Biochemist: The target is an ABM domain-containing protein from Actinomycetes: MITFVNRFTLTGEAEEFEKAFDSTAAFLRAQPGLIKYTLSRQLDEPTSYINIALWESADALRAALAHPDFGNHAKAMRGLAESQGAVFGPRLSFDAPVAEAA

The starting binder is a nanobody, numbered sequentially along its chain: EVQLVESGGGLVQPGGSLRLSCAASGRTSSLYYMGWFRQAPGKGRELVASIDLDKGSTYYPDSVEGRFTISRDNAKRMVYLQMNSLRAEDTAVYYCAASEDSGSDFLYDYWGQGTQVTVSS

Structure prediction before any mutation:
């Protein structure tokens, strides 16, 4: 299991960026190996976003990002934000119990 | 705004060698990584080599480690893939790819048209 982190700095409108991201995520949700993701907006710098995604393996992530249908999504997002990606392996973790009332 | 053109593919016997070339043109100053992917019929694209265009550091998966070597000519914005000890399972279309992502060699923005490599006796 690996973590794919993307830091985005908006160059376009936030609403358009979030729509483009969600369209990209819809494609990625259909690919083998995506476990979860969360796109978050920096509270004190609203032009900054981070996506944290869990994938089953680095190979699964590479295959998804190399898929021919992914390229148009990546192009659309680059029109709205600059990005830096990095891949991490797990070291230390903690999961708190989830309250039933969620 | 970046274009990639592969060359050097062909037919080779098992155990043979080929050298692939990729020329990058357009706004190449924005590129941080280049790499080679391959795709066998009915399969997804698999990364076989990548290179950091600034630092020169390289990556290879286990399936080609020790047999394939990526190299670069920064002045010409060229990358090369030397493929040695070729096997039938190396038969695929090979794609050159380039990335504007400074943080990793996972996301590739530009792709060439591909060049066929066939390893057959």
């Amino acid at each position: 299991m690996i973590t794919f982190v993307n830091r985005f700095t908006l160059t376009g409108e936030a609403e358009e960026f979030e729509k483009a991201f969600d369209s990209t995520a819809a494609f990625l949700r259909a690919q083998p190996g995506l476990i979860k993701y969360t796109l978050s907006r920096q509270l004190d710098e609203p032009t900054s976003y981070i996506n944290i995604a869990l994938w089953e393996s680095a190979d699964a992530l590479r295959a998804a990002l190399a898929h021919p249908d992914f390229g148009n999504h990546a192009k659309a997002m680059r029109g709205l934000a600059e990005s830096q990606g990095a891949v991490f392996g797990p070291r230390l973790s903690f999961d708190a119990p989830v309250a039933e009332a969620a | 705004e970046v274009q990639l053109v592969e060359s050097g593919g062909g037919l080779v016997q098992p155990g043979g060698s080929l050298r692939l070339s990729c020329a990058a043109s357009g706004r190449t100053s924005s590129l941080y990584y280049m790499g080679w992917f391959r795709q066998a019929p009915g399969k997804g694209r698999e990364l076989v080599a990548s290179i950091d265009l600034d630092k020169g550091s390289t990556y290879y998966p286990d399936s080609v480690e020790g047999r394939f070597t990526i190299s670069r000519d920064n002045a010409k914005r060229m990358v090369y893939l030397q493929m040695n000890s070729l096997r039938a399972e190396d038969t695929a279309v090979y794609y050159c790819a380039a990335s504007e992502d400074s943080g990793s060699d996972f996301l590739y923005d530009y792709w060439g048209q591909g060049t066929q490599v066939t390893v057959s006796s």

Where do they meet?

Structural biologist: The site spans the target's helical residues from Ala58 to Gly79 and neighbouring strands, including Phe4 and Ala81 to Val87. The nanobody's CDR3 supplies most contacts, while its framework residues Phe37, Arg45, Leu47 and Trp111 rest against the target's Arg62 or Ala66. All structures and binding effects here are computed estimates that experiments would have to confirm.

Biochemist: What does S104T in CDR3 do?

Structural biologist: Predicted affinity rises. Ser104 makes a backbone hydrogen bond with the target's Gly85, whereas Thr104 packs against that glycine. The extra methyl group may suit a surface with no side chain covering it. This design becomes the incumbent, the base for further edits.

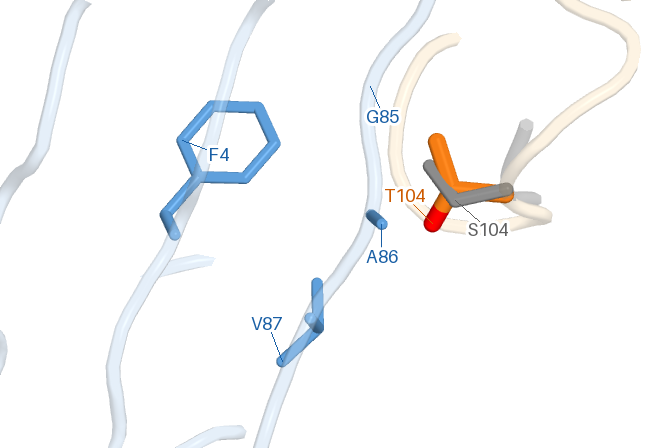
S104T beside the target's Gly85 and Val87, with the old side chain gray, the new one orange and target residues blue. The close-ups each come from a single predicted structure, whose polar contacts are dashed; the text goes by what most predictions agree on, which may be fewer bonds.

Biochemist: And F106L, further along the loop?

Structural biologist: Predicted affinity falls sharply. Phe106 lies against the target's Ala58, Leu61, Arg62 and Val87. Leucine keeps Leu61 and Val87 and reaches Phe4, but leaves the others. Although the nanobody's Tyr59 gains contact with Arg62, its Asp101 and Ser102 lose their hold on the target's Gln84 and Gly85. The larger ring may anchor the whole loop.

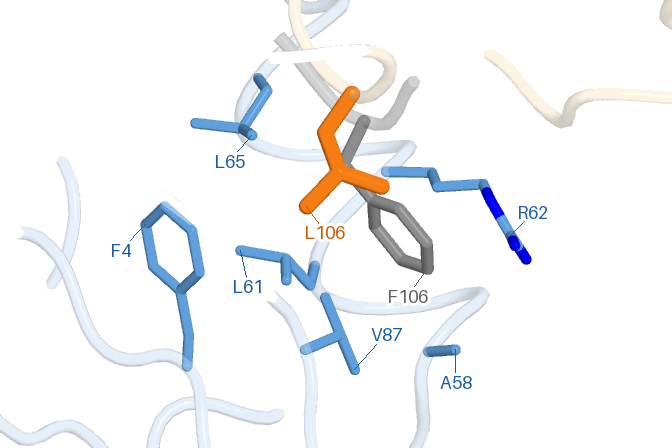
F106L among the target's Phe4, Ala58, Leu61, Arg62 and Val87.

Biochemist: How does D105E fare?

Structural biologist: It lowers predicted affinity. Glutamate preserves the salt bridge to the target's Arg62, but the backbone hydrogen bond to that residue goes, as does Asp101's packing against the target's Gln84. Reach seems to matter alongside charge.

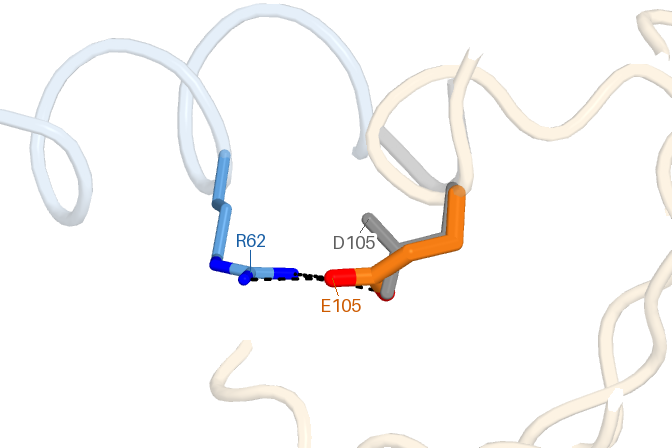
D105E next to the target's Arg62.

Biochemist: What about D105W?

Structural biologist: Predicted affinity falls steeply, and the complex cannot be modelled reliably. Tryptophan removes the charge that pairs with the target's Arg62 and adds considerable bulk, either of which could be responsible.

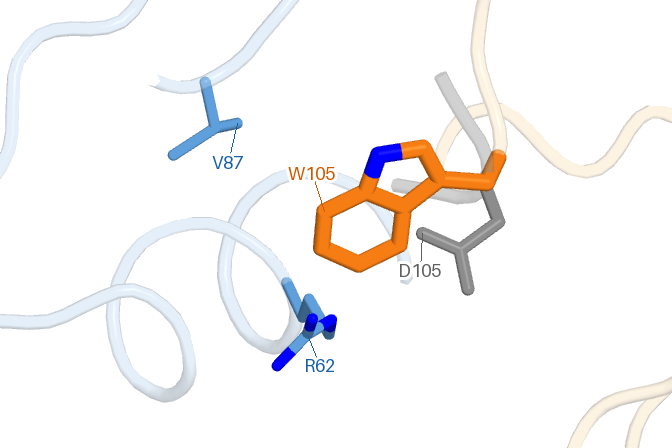
D105W with the target's Arg62 and Val87.

Biochemist: What happens with L107F?

Structural biologist: Predicted affinity falls. Leu107 touches the target's Leu65 and Phe70, while phenylalanine contacts Phe70 and Ala74. The nanobody's Arg45 also loses a hydrogen bond to the target's Ala66 backbone and contact with Pro68. Perhaps the ring shifts how the nanobody sits.

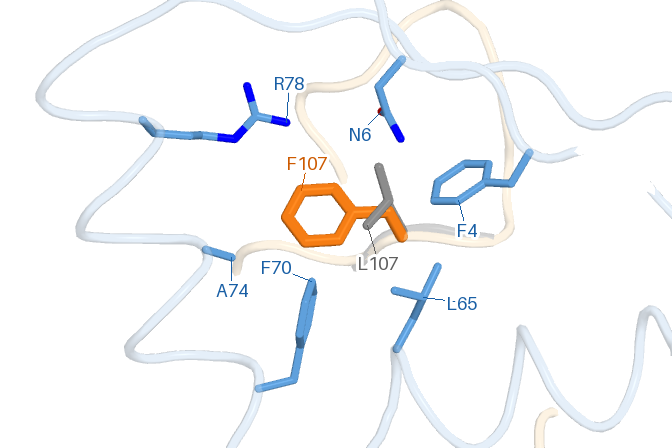
L107F near the target's Leu65, Phe70 and Ala74.

Biochemist: Suppose S102G, T104S and F106L come together.

Structural biologist: The fall in predicted affinity is large, with no dependable binding arrangement. The design gives up the serine that hydrogen-bonds to the target's Gln84, the threonine against Gly85 and the aromatic ring. F106L is costly alone, so it could suffice, but the shares cannot be separated.

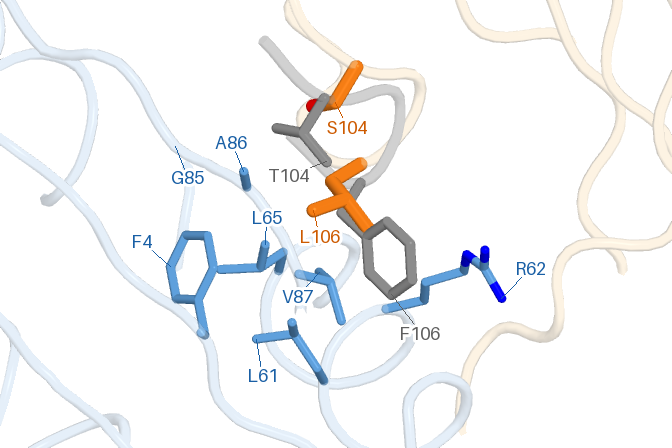
F106L and T104S with the target's Leu61, Arg62, Gly85 and Val87.

Biochemist: And Y59I in CDR2, with S102R and F106S?

Structural biologist: Predicted affinity drops a long way, and the nanobody's placement is uncertain. Its Tyr59 only grazes the target's Arg62 in the incumbent, whereas Phe106 covers a largely hydrophobic patch. A small polar serine there is a plausible cause, though no edit is isolated.

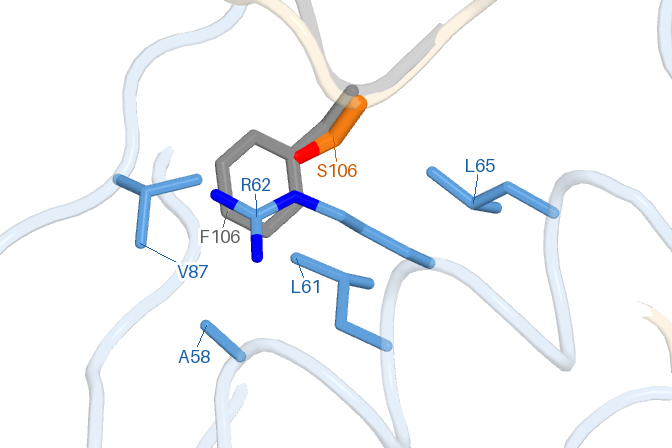
F106S facing the target's Ala58, Leu61, Arg62 and Val87.

Biochemist: What does S102Y do on its own?

Structural biologist: Predicted affinity falls. Tyrosine leans against the target's Gln84 where serine makes a hydrogen bond, and that packing apparently does not repay the lost polar contact.

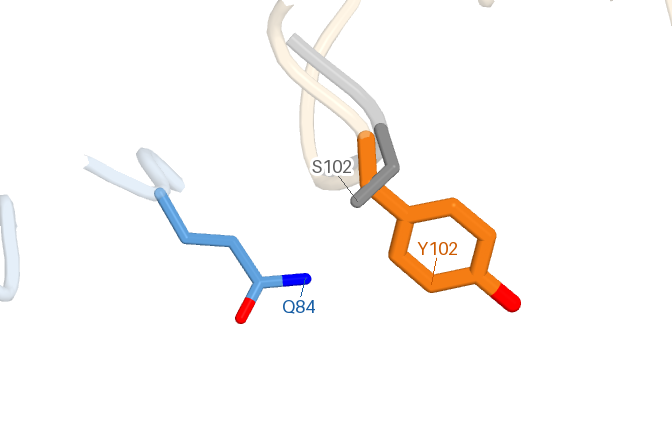
S102Y beside the target's Gln84.

Biochemist: How about Y59D, F106M and L107N?

Structural biologist: Together they reduce predicted affinity. The nanobody's Asp59 finds no stable partner. Met106 keeps most of phenylalanine's contacts, exchanging the target's Ala58 for Phe4, but Asn107 merely brushes the target's Leu65, Phe70 and Arg78. A polar amide probably suits that greasy surface poorly, though any of the edits could contribute. New contact between the nanobody's Phe37 and the target's Arg62 does not compensate.

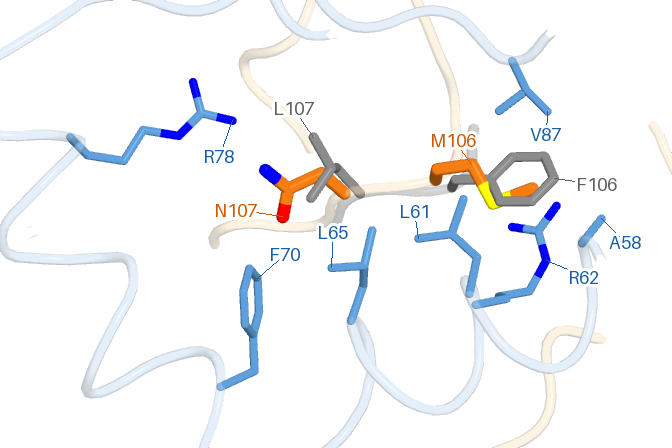
F106M and L107N among the target's Leu61, Arg62, Leu65, Phe70 and Val87.

Biochemist: What comes of D101L?

Structural biologist: Predicted affinity goes down. Asp101 rests against the target's Gln84 and hydrogen-bonds to the Gly85 backbone. Leucine's side chain cannot hydrogen-bond and only skims the target's Ser83, suggesting that this strand needs a polar partner.

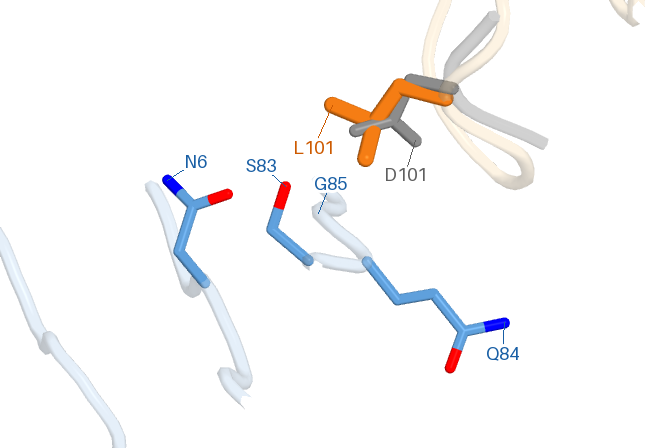
D101L alongside the target's Ser83, Gln84 and Gly85.

Biochemist: And S102T?

Structural biologist: Predicted affinity falls. Threonine retains a hydroxyl, yet the hydrogen bond to the target's Gln84 gives way to a faint contact. Its branch may turn the hydroxyl out of position.

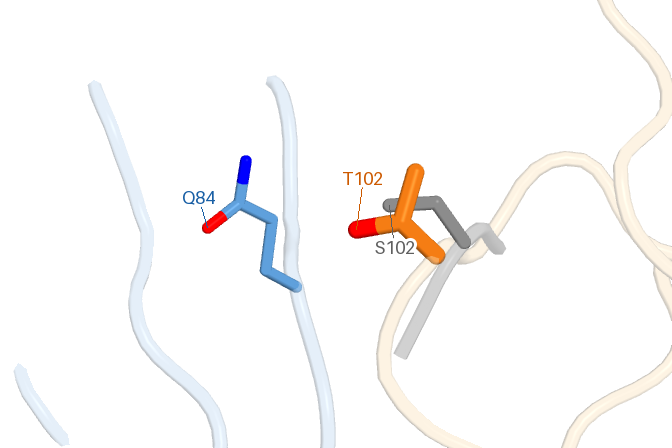
S102T next to the target's Gln84.

Biochemist: What does L107I change?

Structural biologist: Predicted affinity rises. The side chain moves from the target's Leu65 and Phe70 to Phe4, and the nanobody's Asp101 gains a salt bridge with the target's Arg78. Isoleucine is the same size as leucine but branches nearer the backbone, so shape presumably explains the gain. The new incumbent carries S104T and L107I.

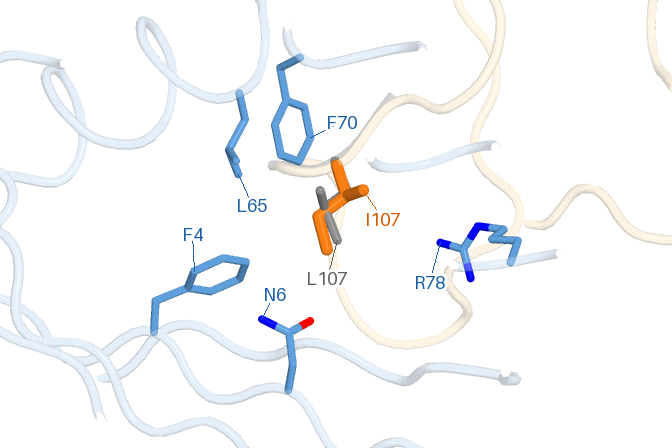
L107I among the target's Phe4, Leu65, Phe70 and Arg78.

Biochemist: What about E100R, S102R and Y108I together?

Structural biologist: Predicted affinity rises, and all three join the incumbent. Arg100 trades glutamate's salt bridge with the target's Arg78 for a hydrogen bond to its backbone, despite bringing like charges close. Arg102 replaces serine's hydrogen bond to the target's Gln84 with packing there, a salt bridge to Glu82 and backbone pairing with Ser83. Where Tyr108 scarcely reaches the target's Gly71, Ile108 bonds backbone to backbone with Leu65 and touches Ala66.

Elsewhere, Asp101 engages the target's Ser83 and Gln84 more closely but loses its bridge to Arg78, and Ile107 gains the target's Phe70. The nanobody's Arg45 leaves the target's Ala66, and Asp105 loses its backbone bond to Arg62. Better pairing along the strand may outweigh these losses, but no single edit can take the credit.

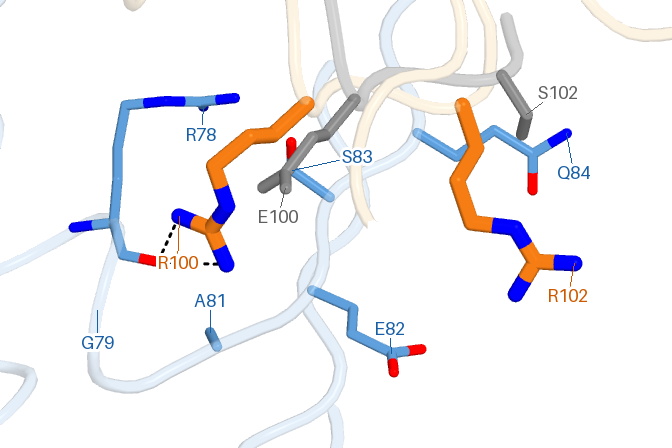
E100R and S102R along the target's Arg78, Glu82, Ser83 and Gln84.

Biochemist: How does G103I fare?

Structural biologist: Predicted affinity falls heavily, leaving no trustworthy model of the complex. Gly103 makes only light contact with the target's Gln84 and Gly85, so its value may lie in allowing a backbone shape or a close approach that isoleucine prevents.

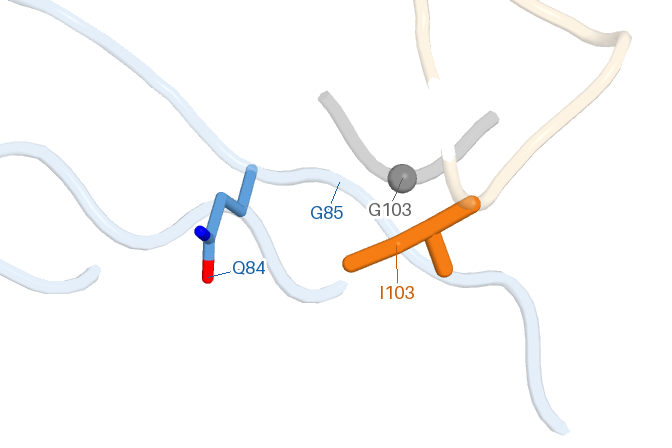
G103I near the target's Gln84 and Gly85.

Biochemist: And D101N?

Structural biologist: It brings a fall in predicted affinity. Asparagine keeps the hydrogen bond to the target's Gly85 backbone but loses those to Ser83 and Gln84. Nearby, Arg100 leaves the target's Arg78 and takes over the Glu82 salt bridge from Arg102, while Ile108 gains a backbone bond to Arg78. The carboxylate appears to organize this network better than an amide does.

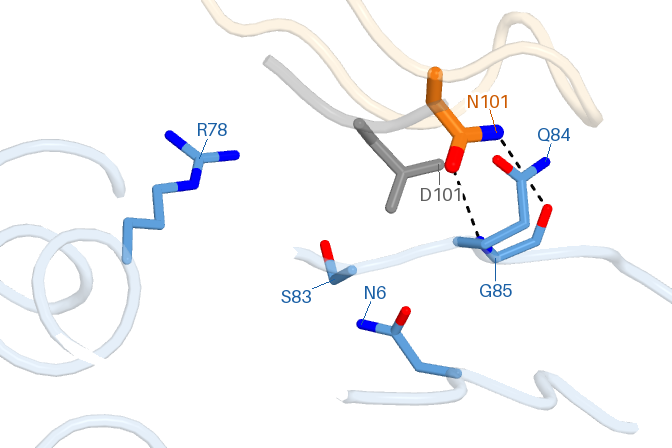
D101N with the target's Arg78, Ser83, Gln84 and Gly85.

Biochemist: What if R102S and I107L are combined with D105T?

Structural biologist: Predicted affinity falls markedly. Ser102 hydrogen-bonds to the target's Gln84 but gives up Glu82 and Ser83, and Thr105 hardly meets the target's Arg62, losing the salt bridge. Leu107 stays against the target's Phe4 and Phe70, swapping Arg78 for Leu65. Arg100 and Asp101 shed hydrogen bonds too. The missing charge pairs probably matter, but the blame cannot be divided.

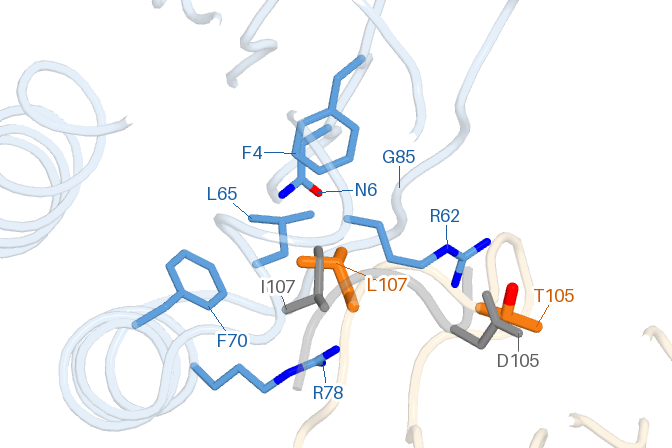
I107L and D105T with the target's Phe4, Arg62, Leu65, Phe70 and Arg78.

Biochemist: What does G103Q do?

Structural biologist: It causes a large fall in predicted affinity. Glutamine only brushes the target's Gln84, Gly85 and Ala86, while Arg100 loses its bond to the target's Arg78 backbone and Asp101 lets go of Ser83. Taken with isoleucine, this suggests that a side chain here disturbs the loop, whether polar or hydrophobic.

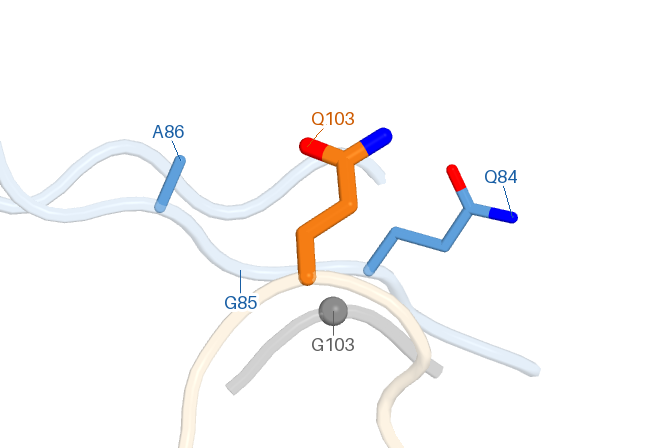
G103Q beside the target's Gln84, Gly85 and Ala86.

Biochemist: And D105S with F106I and I107T?

Structural biologist: Predicted affinity falls severely, and no binding mode emerges with confidence. These edits remove the charge facing the target's Arg62, the ring against Leu61 and Val87, and some hydrophobic surface against Phe4 and Phe70. Their individual effects are unresolved.

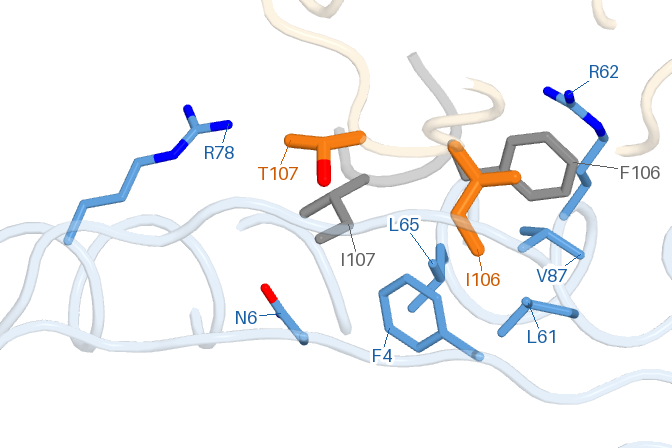
F106I and I107T among the target's Phe4, Leu61, Arg62, Arg78 and Val87.

Biochemist: Which design is best overall?

Structural biologist: The incumbent carrying E100R, S102R, S104T, L107I and Y108I. Its predicted affinity is far above the starting design's, and its interface is modelled with confidence. Its sequence is: EVQLVESGGGLVQPGGSLRLSCAASGRTSSLYYMGWFRQAPGKGRELVASIDLDKGSTYYPDSVEGRFTISRDNAKRMVYLQMNSLRAEDTAVYYCAASRDRGTDFIIDYWGQGTQVTVSS

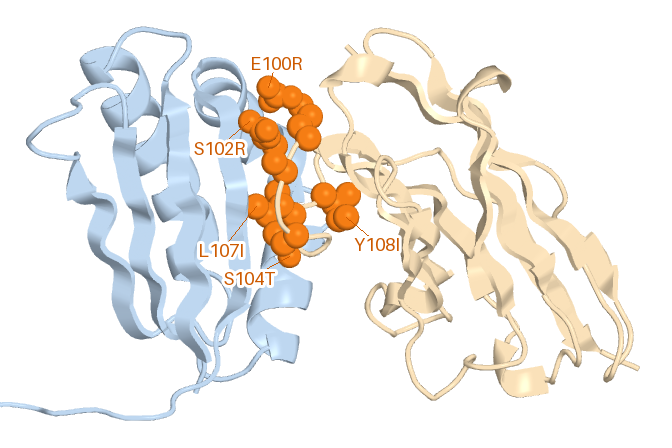
The whole final complex, with the target pale blue, the nanobody pale orange and the side chains that differ from the start as orange spheres.

Biochemist: So what does this target want from a binder?

Structural biologist: The predictions favor a hydrophobic centre flanked by precise polar contacts. In CDR3, that means phenylalanine at 106 against the target's Ala58, Leu61, Arg62 and Val87, and isoleucine at 107 against Phe4 and Phe70. They favor aspartate at 105 for the target's Arg62, aspartate at 101 for the Ser83 to Gly85 strand, glycine at 103, and threonine at 104 against Gly85.

The nanobody's Arg100, Arg102 and Ile108 are supported only as a set. Its Asp109, paired with the target's Arg78, and its framework contacts around the target's Arg62, Ala66 and Pro68 complete the interface, but their importance is untested.

The predictions argue against adding a side chain at 103, replacing the ring at 106, or placing a bulky aromatic at 105 or 107. Even conservative swaps deserve caution, since asparagine at 101, threonine at 102 and glutamate at 105 each lower predicted affinity.